Our starting design is a minibinder of 94 residues that lays a short strand alongside a strand of its target, turns through a glycine-rich loop, and rests a helix on the neighboring surface. The target is a DUF1694 domain-containing protein from Bacillaceae.

Here is the target: MSDDKMDLYLKQGMYGPYETLPEERNFFLGTIRERVLVALTTGQVRQNSVYSIVKEKMQARKNGKLLLNGKIDYSALSKYVKLANDERIEFSIISDLDRSTKIGLVYTADYAVEEEEIYVKDDVFQRSGIIEK

And here is the starting design: QRLKEFTFNGGGNDGDLYIIEIFMDAQDEIKNIKIKSPELQKRLDDLMSELVKLISQFFRNGKDSKKRKKLKKEIQKTFEKIEELIEEIRRLNQ

Modelled complex:
Amino acid sequence: MSDDKMDLYLKQGMYGPYETLPEERNFFLGTIRERVLVALTTGQVRQNSVYSIVKEKMQARKNGKLLLNGKIDYSALSKYVKLANDERIEFSIISDLDRSTKIGLVYTADYAVEEEEIYVKDDVFQRSGIIEK
Amino acid sequence: QRLKEFTFNGGGNDGDLYIIEIFMDAQDEIKNIKIKSPELQKRLDDLMSELVKLISQFFRNGKDSKKRKKLKKEIQKTFEKIEELIEEIRRLNQ
Repeated sequence: MSDDKMDLYLKQGMYGPYETLPEERNFFLGTIRERVLVALTTGQVRQNSVYSIVKEKMQARKNGKLLLNGKIDYSALSKYVKLANDERIEFSIISDLDRSTKIGLVYTADYAVEEEEIYVKDDVFQRSGIIEK
Repeated sequence: QRLKEFTFNGGGNDGDLYIIEIFMDAQDEIKNIKIKSPELQKRLDDLMSELVKLISQFFRNGKDSKKRKKLKKEIQKTFEKIEELIEEIRRLNQ
């Protein structure tokens, strides 16, 4: 285990017609809904402070991965990068210049967790226009 | 286009986080400019590829403080070249 090391991995891939659930994966920054522990909108990520539920989910499940929307400026992402780093949680910056999503951050497992509630439904969330069915 | 994913394992020190900040600042600047010239686009792509290569080498040399210090200086120099090229592109877009 390399707890005292930080590594950079660059992955380039296609998730459209060559991967299952491509629209869902685009929306959730590469993961699928059933694996999501918590998700924040881009607007929520841009708030001045960290949404504490993200830290809570990391502490409850250390084997997850934080996915960050690379279209968001680092000034807004930095607090979540620091959080994941301090919690020793793997994190990825997702850069996709031709695709957009309202999701700014996802903490995901690598297996189905089937969380009933994955959003923080505050005023910022409501302004995003995300509709749950 | 291609999905690009830059993955970090966590648990880095403040110096490691500084290197991530450089990478992210470079990405922020590039996504905010319009590049019409294929030649300028290639120059920027080459510098970004160099930056990524140096950053990968920095993290692979986690126990060699002399190599990490040298690589940090090279990363900073490459970032400066990227900033200079971006400024040149902005002036040409006027």

The binder's K4, F6 and F8 pair through their backbones with the target's S95, I93 and F91. Its loop meets target N85, and its first helix runs past target F91 and Y74 to the loop around D73. All the structures and effects we discuss come from computation, with nothing measured by experiment. Each mutant is made from the best design so far, and edited positions always belong to the binder.

We begin with G to S at position 10, a loop glycine that just grazes the target's N85, I89 and F91. Placed in the starting design, serine is predicted to shift binding very unfavorably. The complex no longer has a reliable pose, so we have no new contacts to read. Perhaps the loop needs a backbone shape that glycine adopts easily, or lacks room for a side chain. We keep glycine.

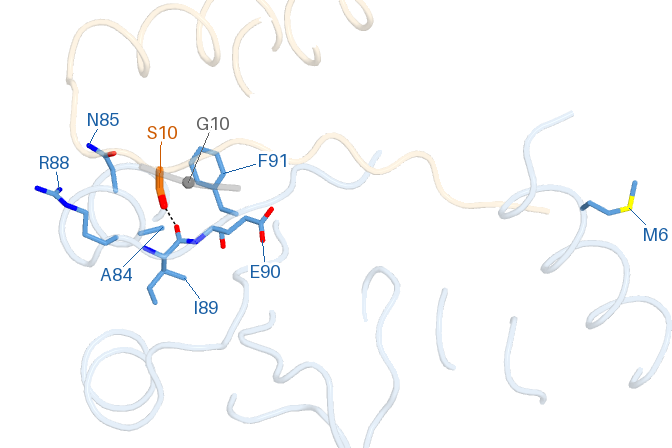
G to S at position 10 near target N85, I89 and F91, with the old side chain gray, the new one orange and target residues blue. Each close-up shows one of several predicted models, with close polar atoms joined by dashes; some don't hold up in repeat predictions, and the text doesn't count them.

Next is K to R at position 4, in the strand, where lysine makes a backbone hydrogen bond with target S95. The prediction: a better binder. Arginine keeps that bond, lies against the target's Q12 and D96, and forms a salt bridge with D96. Its broad guanidinium group probably reaches the carboxylate more readily than lysine's amine does. We carry R4 forward.

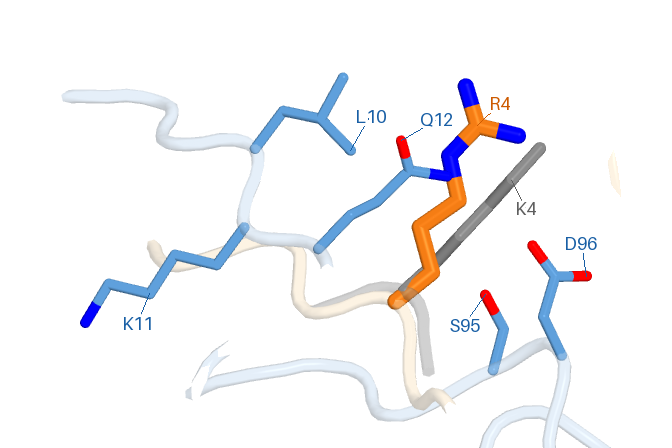
K to R at position 4, with target Q12, S95 and D96.

Further along the strand we try F to Y at position 6. Phenylalanine packs against the target's L8 and L10 and pairs its backbone with I93. According to the prediction, tyrosine makes the binder worse at holding the target. The pairing survives, but the leucine contacts go, as do hydrogen bonds from the binder's T7 and N9 to the target's Y9 and D7. New polar contacts from binder D14 apparently do not compensate. The hydroxyl may sit awkwardly beside the leucines here, and F6 stays.

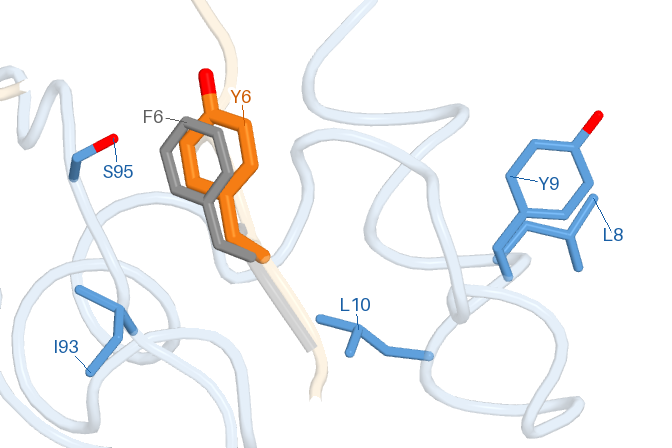
F to Y at position 6, with target L8, L10 and I93.

Now take G to E at position 11, where the loop's backbone hydrogen-bonds to target N85. Compared with the best design so far, this mutant is predicted to reduce affinity sharply. No dependable pose emerges. Since the original contact is all backbone, a side chain may disturb the turn that presents it.

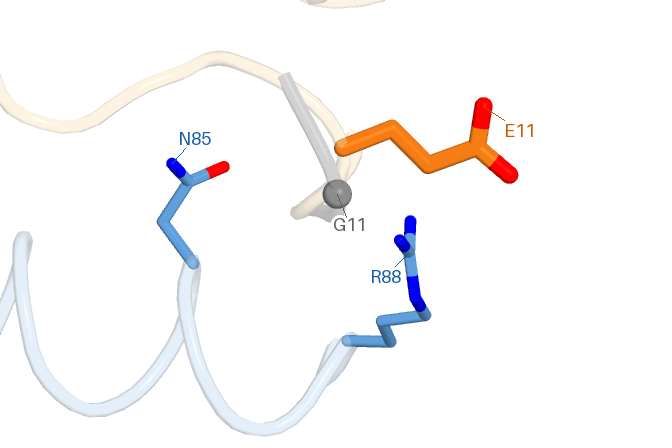
G to E at position 11, with target N85 and R88.

In the first helix, we change K to P at position 31. Lysine hydrogen-bonds to the backbone of the target's G70 and K71, leans on K71 and forms a salt bridge with D73. Proline shifts modelled binding unfavorably. It makes no lasting contact with the target. Proline has neither lysine's reach nor its charge, and it tends to distort helices, any of which could explain the loss.

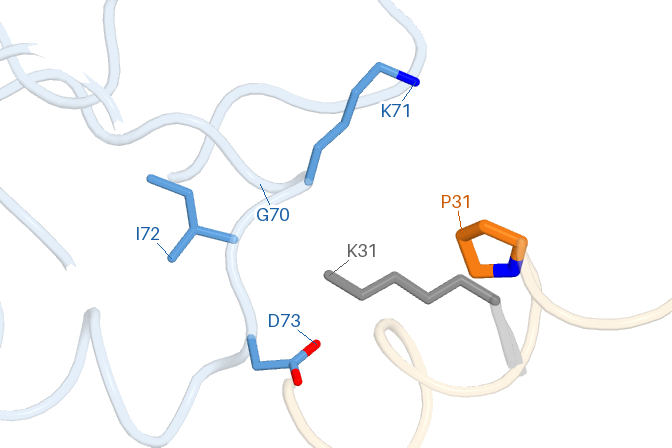
K to P at position 31, with target G70, K71 and D73.

The next mutant combines R to G at position 2, F to Y at position 6, N to K at position 9 and Q to R at position 41. Beforehand, R2 brushes target D96 and L97, F6 has its leucine contacts and backbone pairing, N9 hydrogen-bonds to target D7, and Q41 in the second helix has no stable partner. The computed result: a better binder.

K9 now touches target K5 and forms a salt bridge with D7. Y6 keeps the contacts phenylalanine had, G2 only skims the target, and R41 stays clear. The salt bridge is a plausible contributor, but we cannot credit any single edit. Notice that tyrosine fared worse alone, so it may be a passenger, or its effect may depend on its neighbors. All four edits go forward.

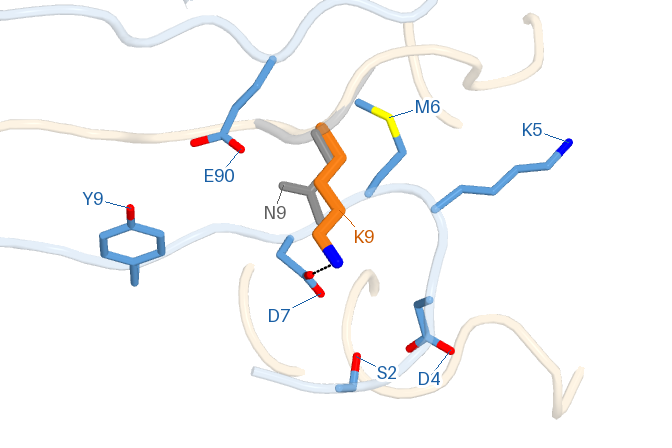
N to K at position 9, with target K5, D7 and E90.

Just before the strand comes L to M at position 3. Leucine packs against the target's M14, I94 and L97, with a backbone hydrogen bond to G13. The prediction is that methionine makes the binder better at holding the target. It keeps I94 and L97, exchanges M14 for G30, and moves its backbone bond to D96, while binder I20 loses touch with target M6. The flexible, unbranched side chain may fit this hydrophobic patch in a way that extends the strand pairing. We keep M3.

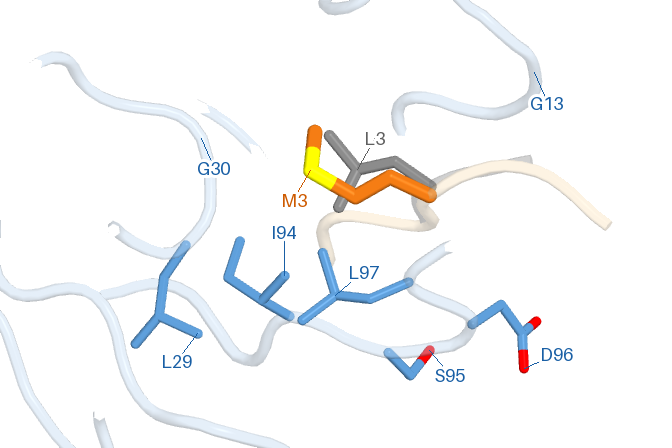
L to M at position 3, with target G30, I94, D96 and L97.

We then combine Q to R at position 1, E to R at position 5, Y to H at position 6 and F to N at position 59. Q1 grazes target D98, and E5 forms a salt bridge with target K65, hydrogen-bonds to S92 and lies against I94. Y6 by now holds only its backbone bond to target I93, and F59 has no persistent contact. Together, the edits are predicted to reduce affinity greatly. The pose becomes too uncertain to interpret. Putting a positive charge opposite target K65 is one suspect, and removing a hydrophobic residue from the second helix is another, but we cannot separate them.

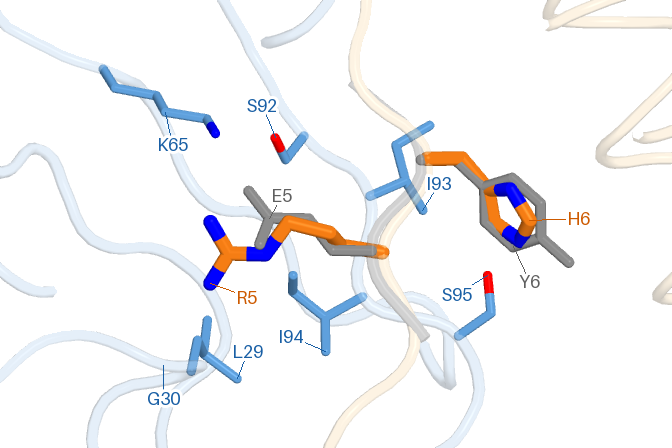
E to R at position 5 and Y to H at position 6, with target K65, S92, I93 and I94.

We return to G to S at position 10, where glycine now lightly touches the target's N85, R88, I89 and F91. In the best design so far, serine is predicted to shift binding strongly for the worse. It contacts N85 and R88 and hydrogen-bonds to the backbone of I89, but the whole binder moves. Binder G11 loses its backbone pairing with target N85, and the helix loses hydrogen bonds to target Y74 and K71. Accommodating even this small side chain seems to cost contacts far away.

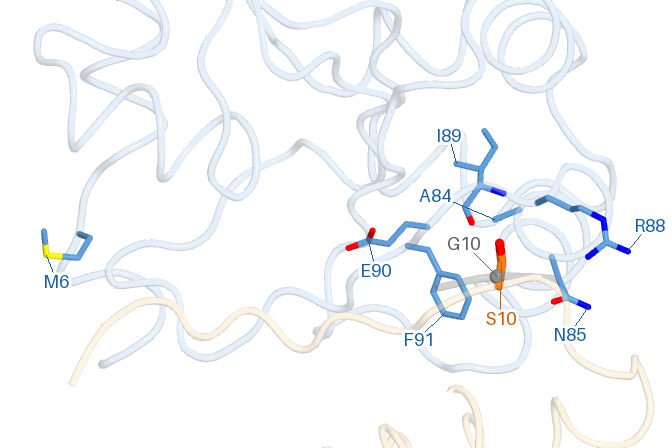
G to S at position 10, with target N85, R88, I89 and F91.

Back in the helix, consider E to L at position 21, where glutamate rests against target Y74. The prediction: a worse binder. Leucine touches target S78 instead, and binder M24 gains packing on target L77 and V81. However, binder D28 loses its hydrogen bond to target Y74, and binder K31 its salt bridge with D73. The extra hydrophobic contact may come at the expense of anchoring further along the helix.

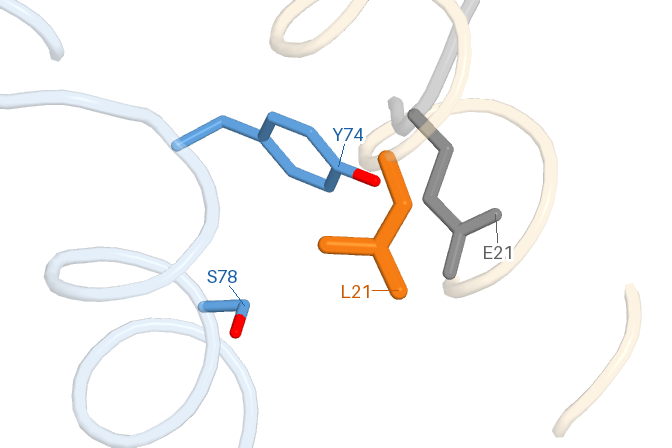
E to L at position 21, with target Y74 and S78.

We revisit G to E at position 11, with glycine still bonded through its backbone to target N85. According to the prediction, glutamate makes the binder much worse at holding the target. This time we get a pose, with a salt bridge to target R88 and backbone hydrogen bonds to N85 and R88. But the binder is displaced, and its D28 and K31 lose their bonds to target Y74 and K71. An attractive charge pair apparently cannot pay for that movement.

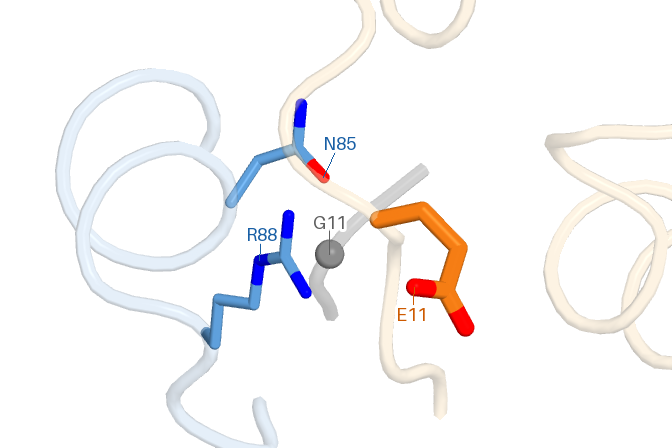
G to E at position 11, beside target N85 and R88.

Next is M to V at position 24, a helix residue packed against the target's Y74 and I93. Against the best design so far, valine is predicted to lower affinity a great deal. It touches the same residues, yet the pose changes, and binder D28 and K31 lose hydrogen bonds to target Y74 and G70. Valine is shorter and branches near the backbone, so the helix probably has to move to keep it in contact.

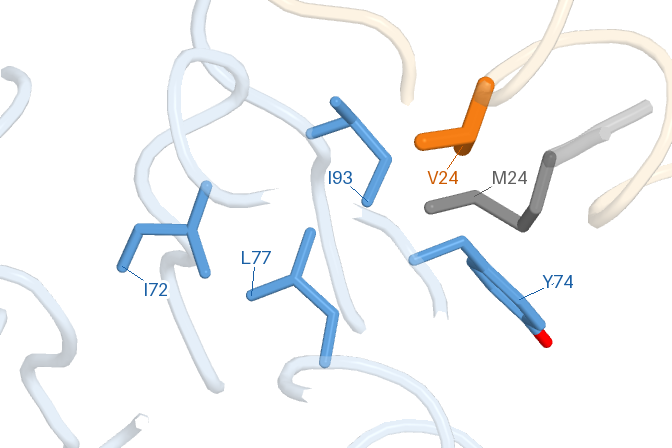
M to V at position 24, with target Y74, L77 and I93.

Earlier in that helix we try L to R at position 17, where leucine lies against target N85. Arginine shifts computed binding very unfavorably. We get no trustworthy pose, so contacts cannot tell us why. A long, charged side chain may be hard to accommodate where the helix meets the target.

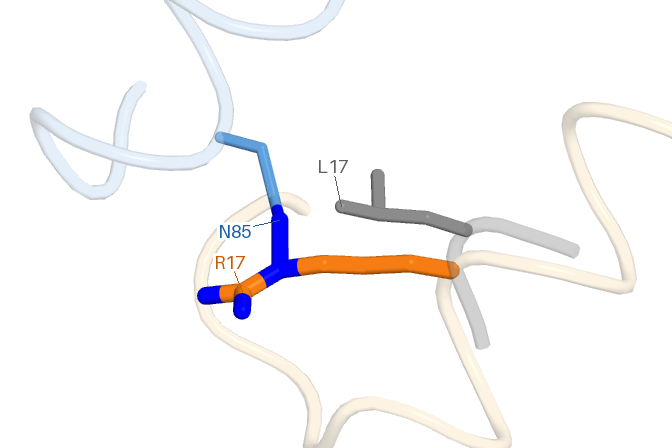
L to R at position 17, with target N85.

Now K to R at position 36, in the loop after the helix, where lysine has no regular contact with the target. The prediction: essentially no change in binding. Arginine finds no partner either. The same exchange helped at position 4, presumably because an aspartate was within reach. We stay with lysine.

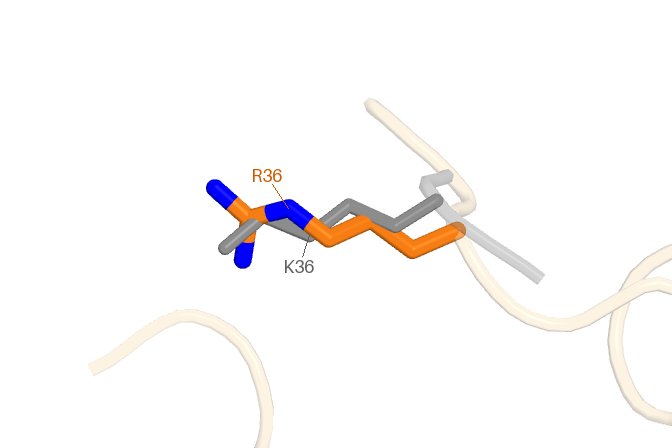
K to R at position 36, with no target residue close enough to draw.

Then comes I to L at position 20, where the helix packs against target F91. By the prediction, leucine leaves the binder worse at holding the target. It keeps F91 and adds target M6, so the contacts do not explain the result. Isoleucine's branching may simply fit better.

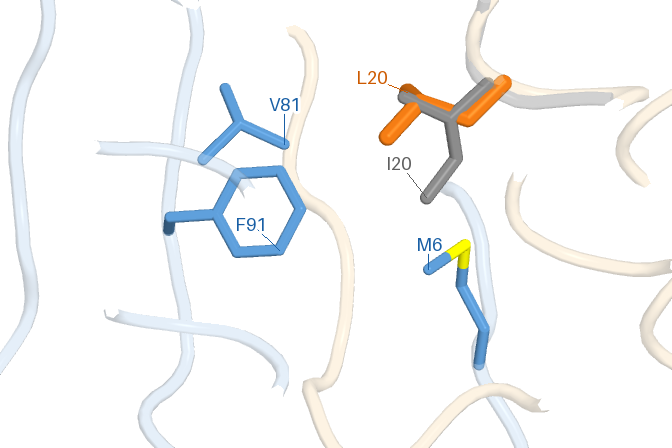
I to L at position 20, with target M6, V81 and F91.

In the strand, we change T to M at position 7. Threonine lies against target E90 and hydrogen-bonds to S92. Relative to the best design so far, methionine is predicted to reduce affinity. It keeps E90, and binder E5 picks up target K11, but the bond to S92 is gone. Threonine's hydroxyl and its preference for strands probably both suit this site.

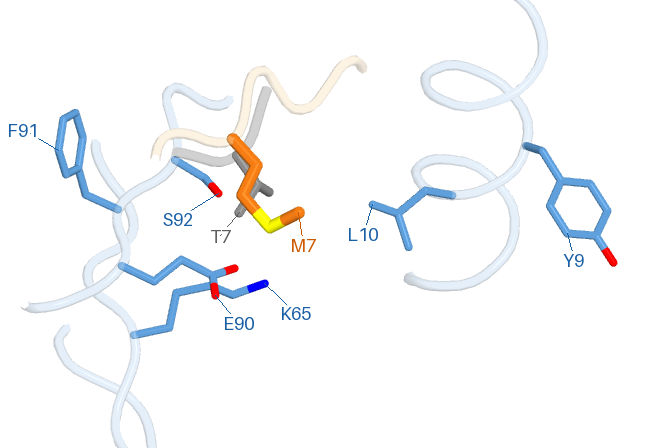
T to M at position 7, with target E90 and S92.

We try G to I at position 10, replacing the glycine that skims target N85, R88, I89 and F91. Isoleucine is predicted to shift binding very unfavorably. It packs against N85 and F91, but the binder moves, breaking G11's backbone pairing with target N85 and D28's bond to target Y74. With polar and hydrophobic replacements faring alike, the trouble is probably having a side chain here at all.

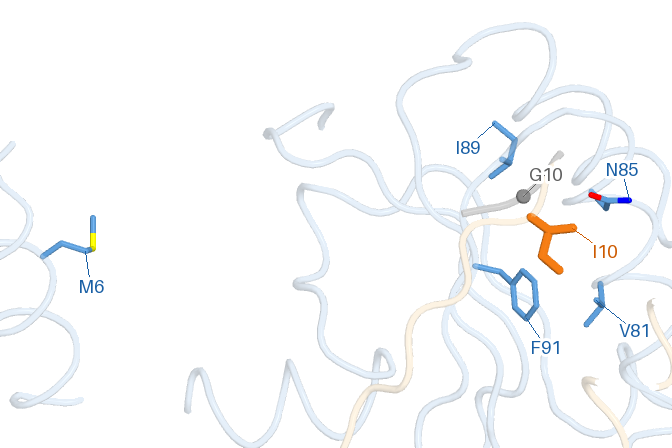
G to I at position 10, with target N85, I89 and F91.

Next door is G to Q at position 11, again replacing the glycine whose backbone bonds to target N85. The modelled result: a far worse binder. Glutamine's backbone bonds to target R88 instead, the pose slides, and the helix loses hydrogen bonds to target Y74 and G70. Since neutral glutamine fares much as glutamate does, the likely cause is the loss of glycine, whatever the charge.

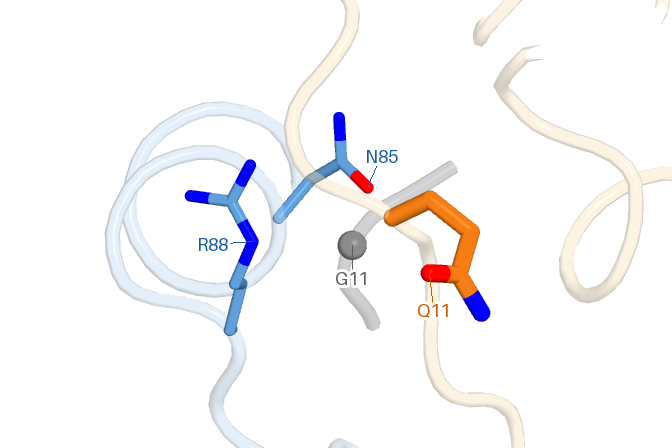
G to Q at position 11, with target N85 and R88.

The best design overall is therefore the one we reached with L to M at position 3, which also carries G2, R4, Y6, K9 and R41. It is predicted to bind far better than the starting design, and its interface is modelled with confidence.

Here is its sequence: QGMREYTFKGGGNDGDLYIIEIFMDAQDEIKNIKIKSPELRKRLDDLMSELVKLISQFFRNGKDSKKRKKLKKEIQKTFEKIEELIEEIRRLNQ

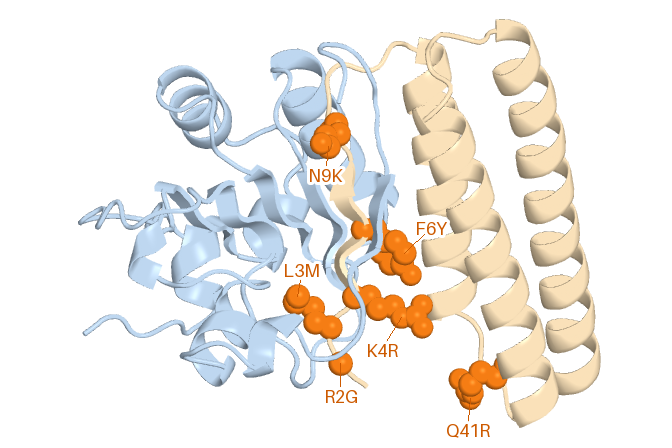
The final complex, with the target pale blue, the binder pale orange and the side chains that differ from the start as orange spheres.

So what does this target want? The predictions favor a binder strand paired with the target's F91 to D96, with methionine at position 3 against target I94 and L97, arginine at 4 for D96, and threonine at 7 for S92. Glutamate at 5 complements target K65, and phenylalanine at 8 packs against target M6 and F91, though neither is tested alone. The case for Y6 and K9 is less clear: both enter with other edits, and neither side chain holds a steady target contact in the final model.

In the loop, the predictions strongly favor glycine at positions 10 and 11, letting the backbone meet target N85. Along the helix, they favor leucine at 17, isoleucine at 20 and methionine at 24 against the target's N85, F91, Y74 and I93, then glutamate at 21 beside Y74 and lysine at 31 for the loop from G70 to D73. They argue against side chains on those glycines, arginine at 17, a short branched residue at 24 and proline at 31. Above all, they disfavor gaining a local contact at the cost of moving the helix off its hydrogen bonds to the target's backbone.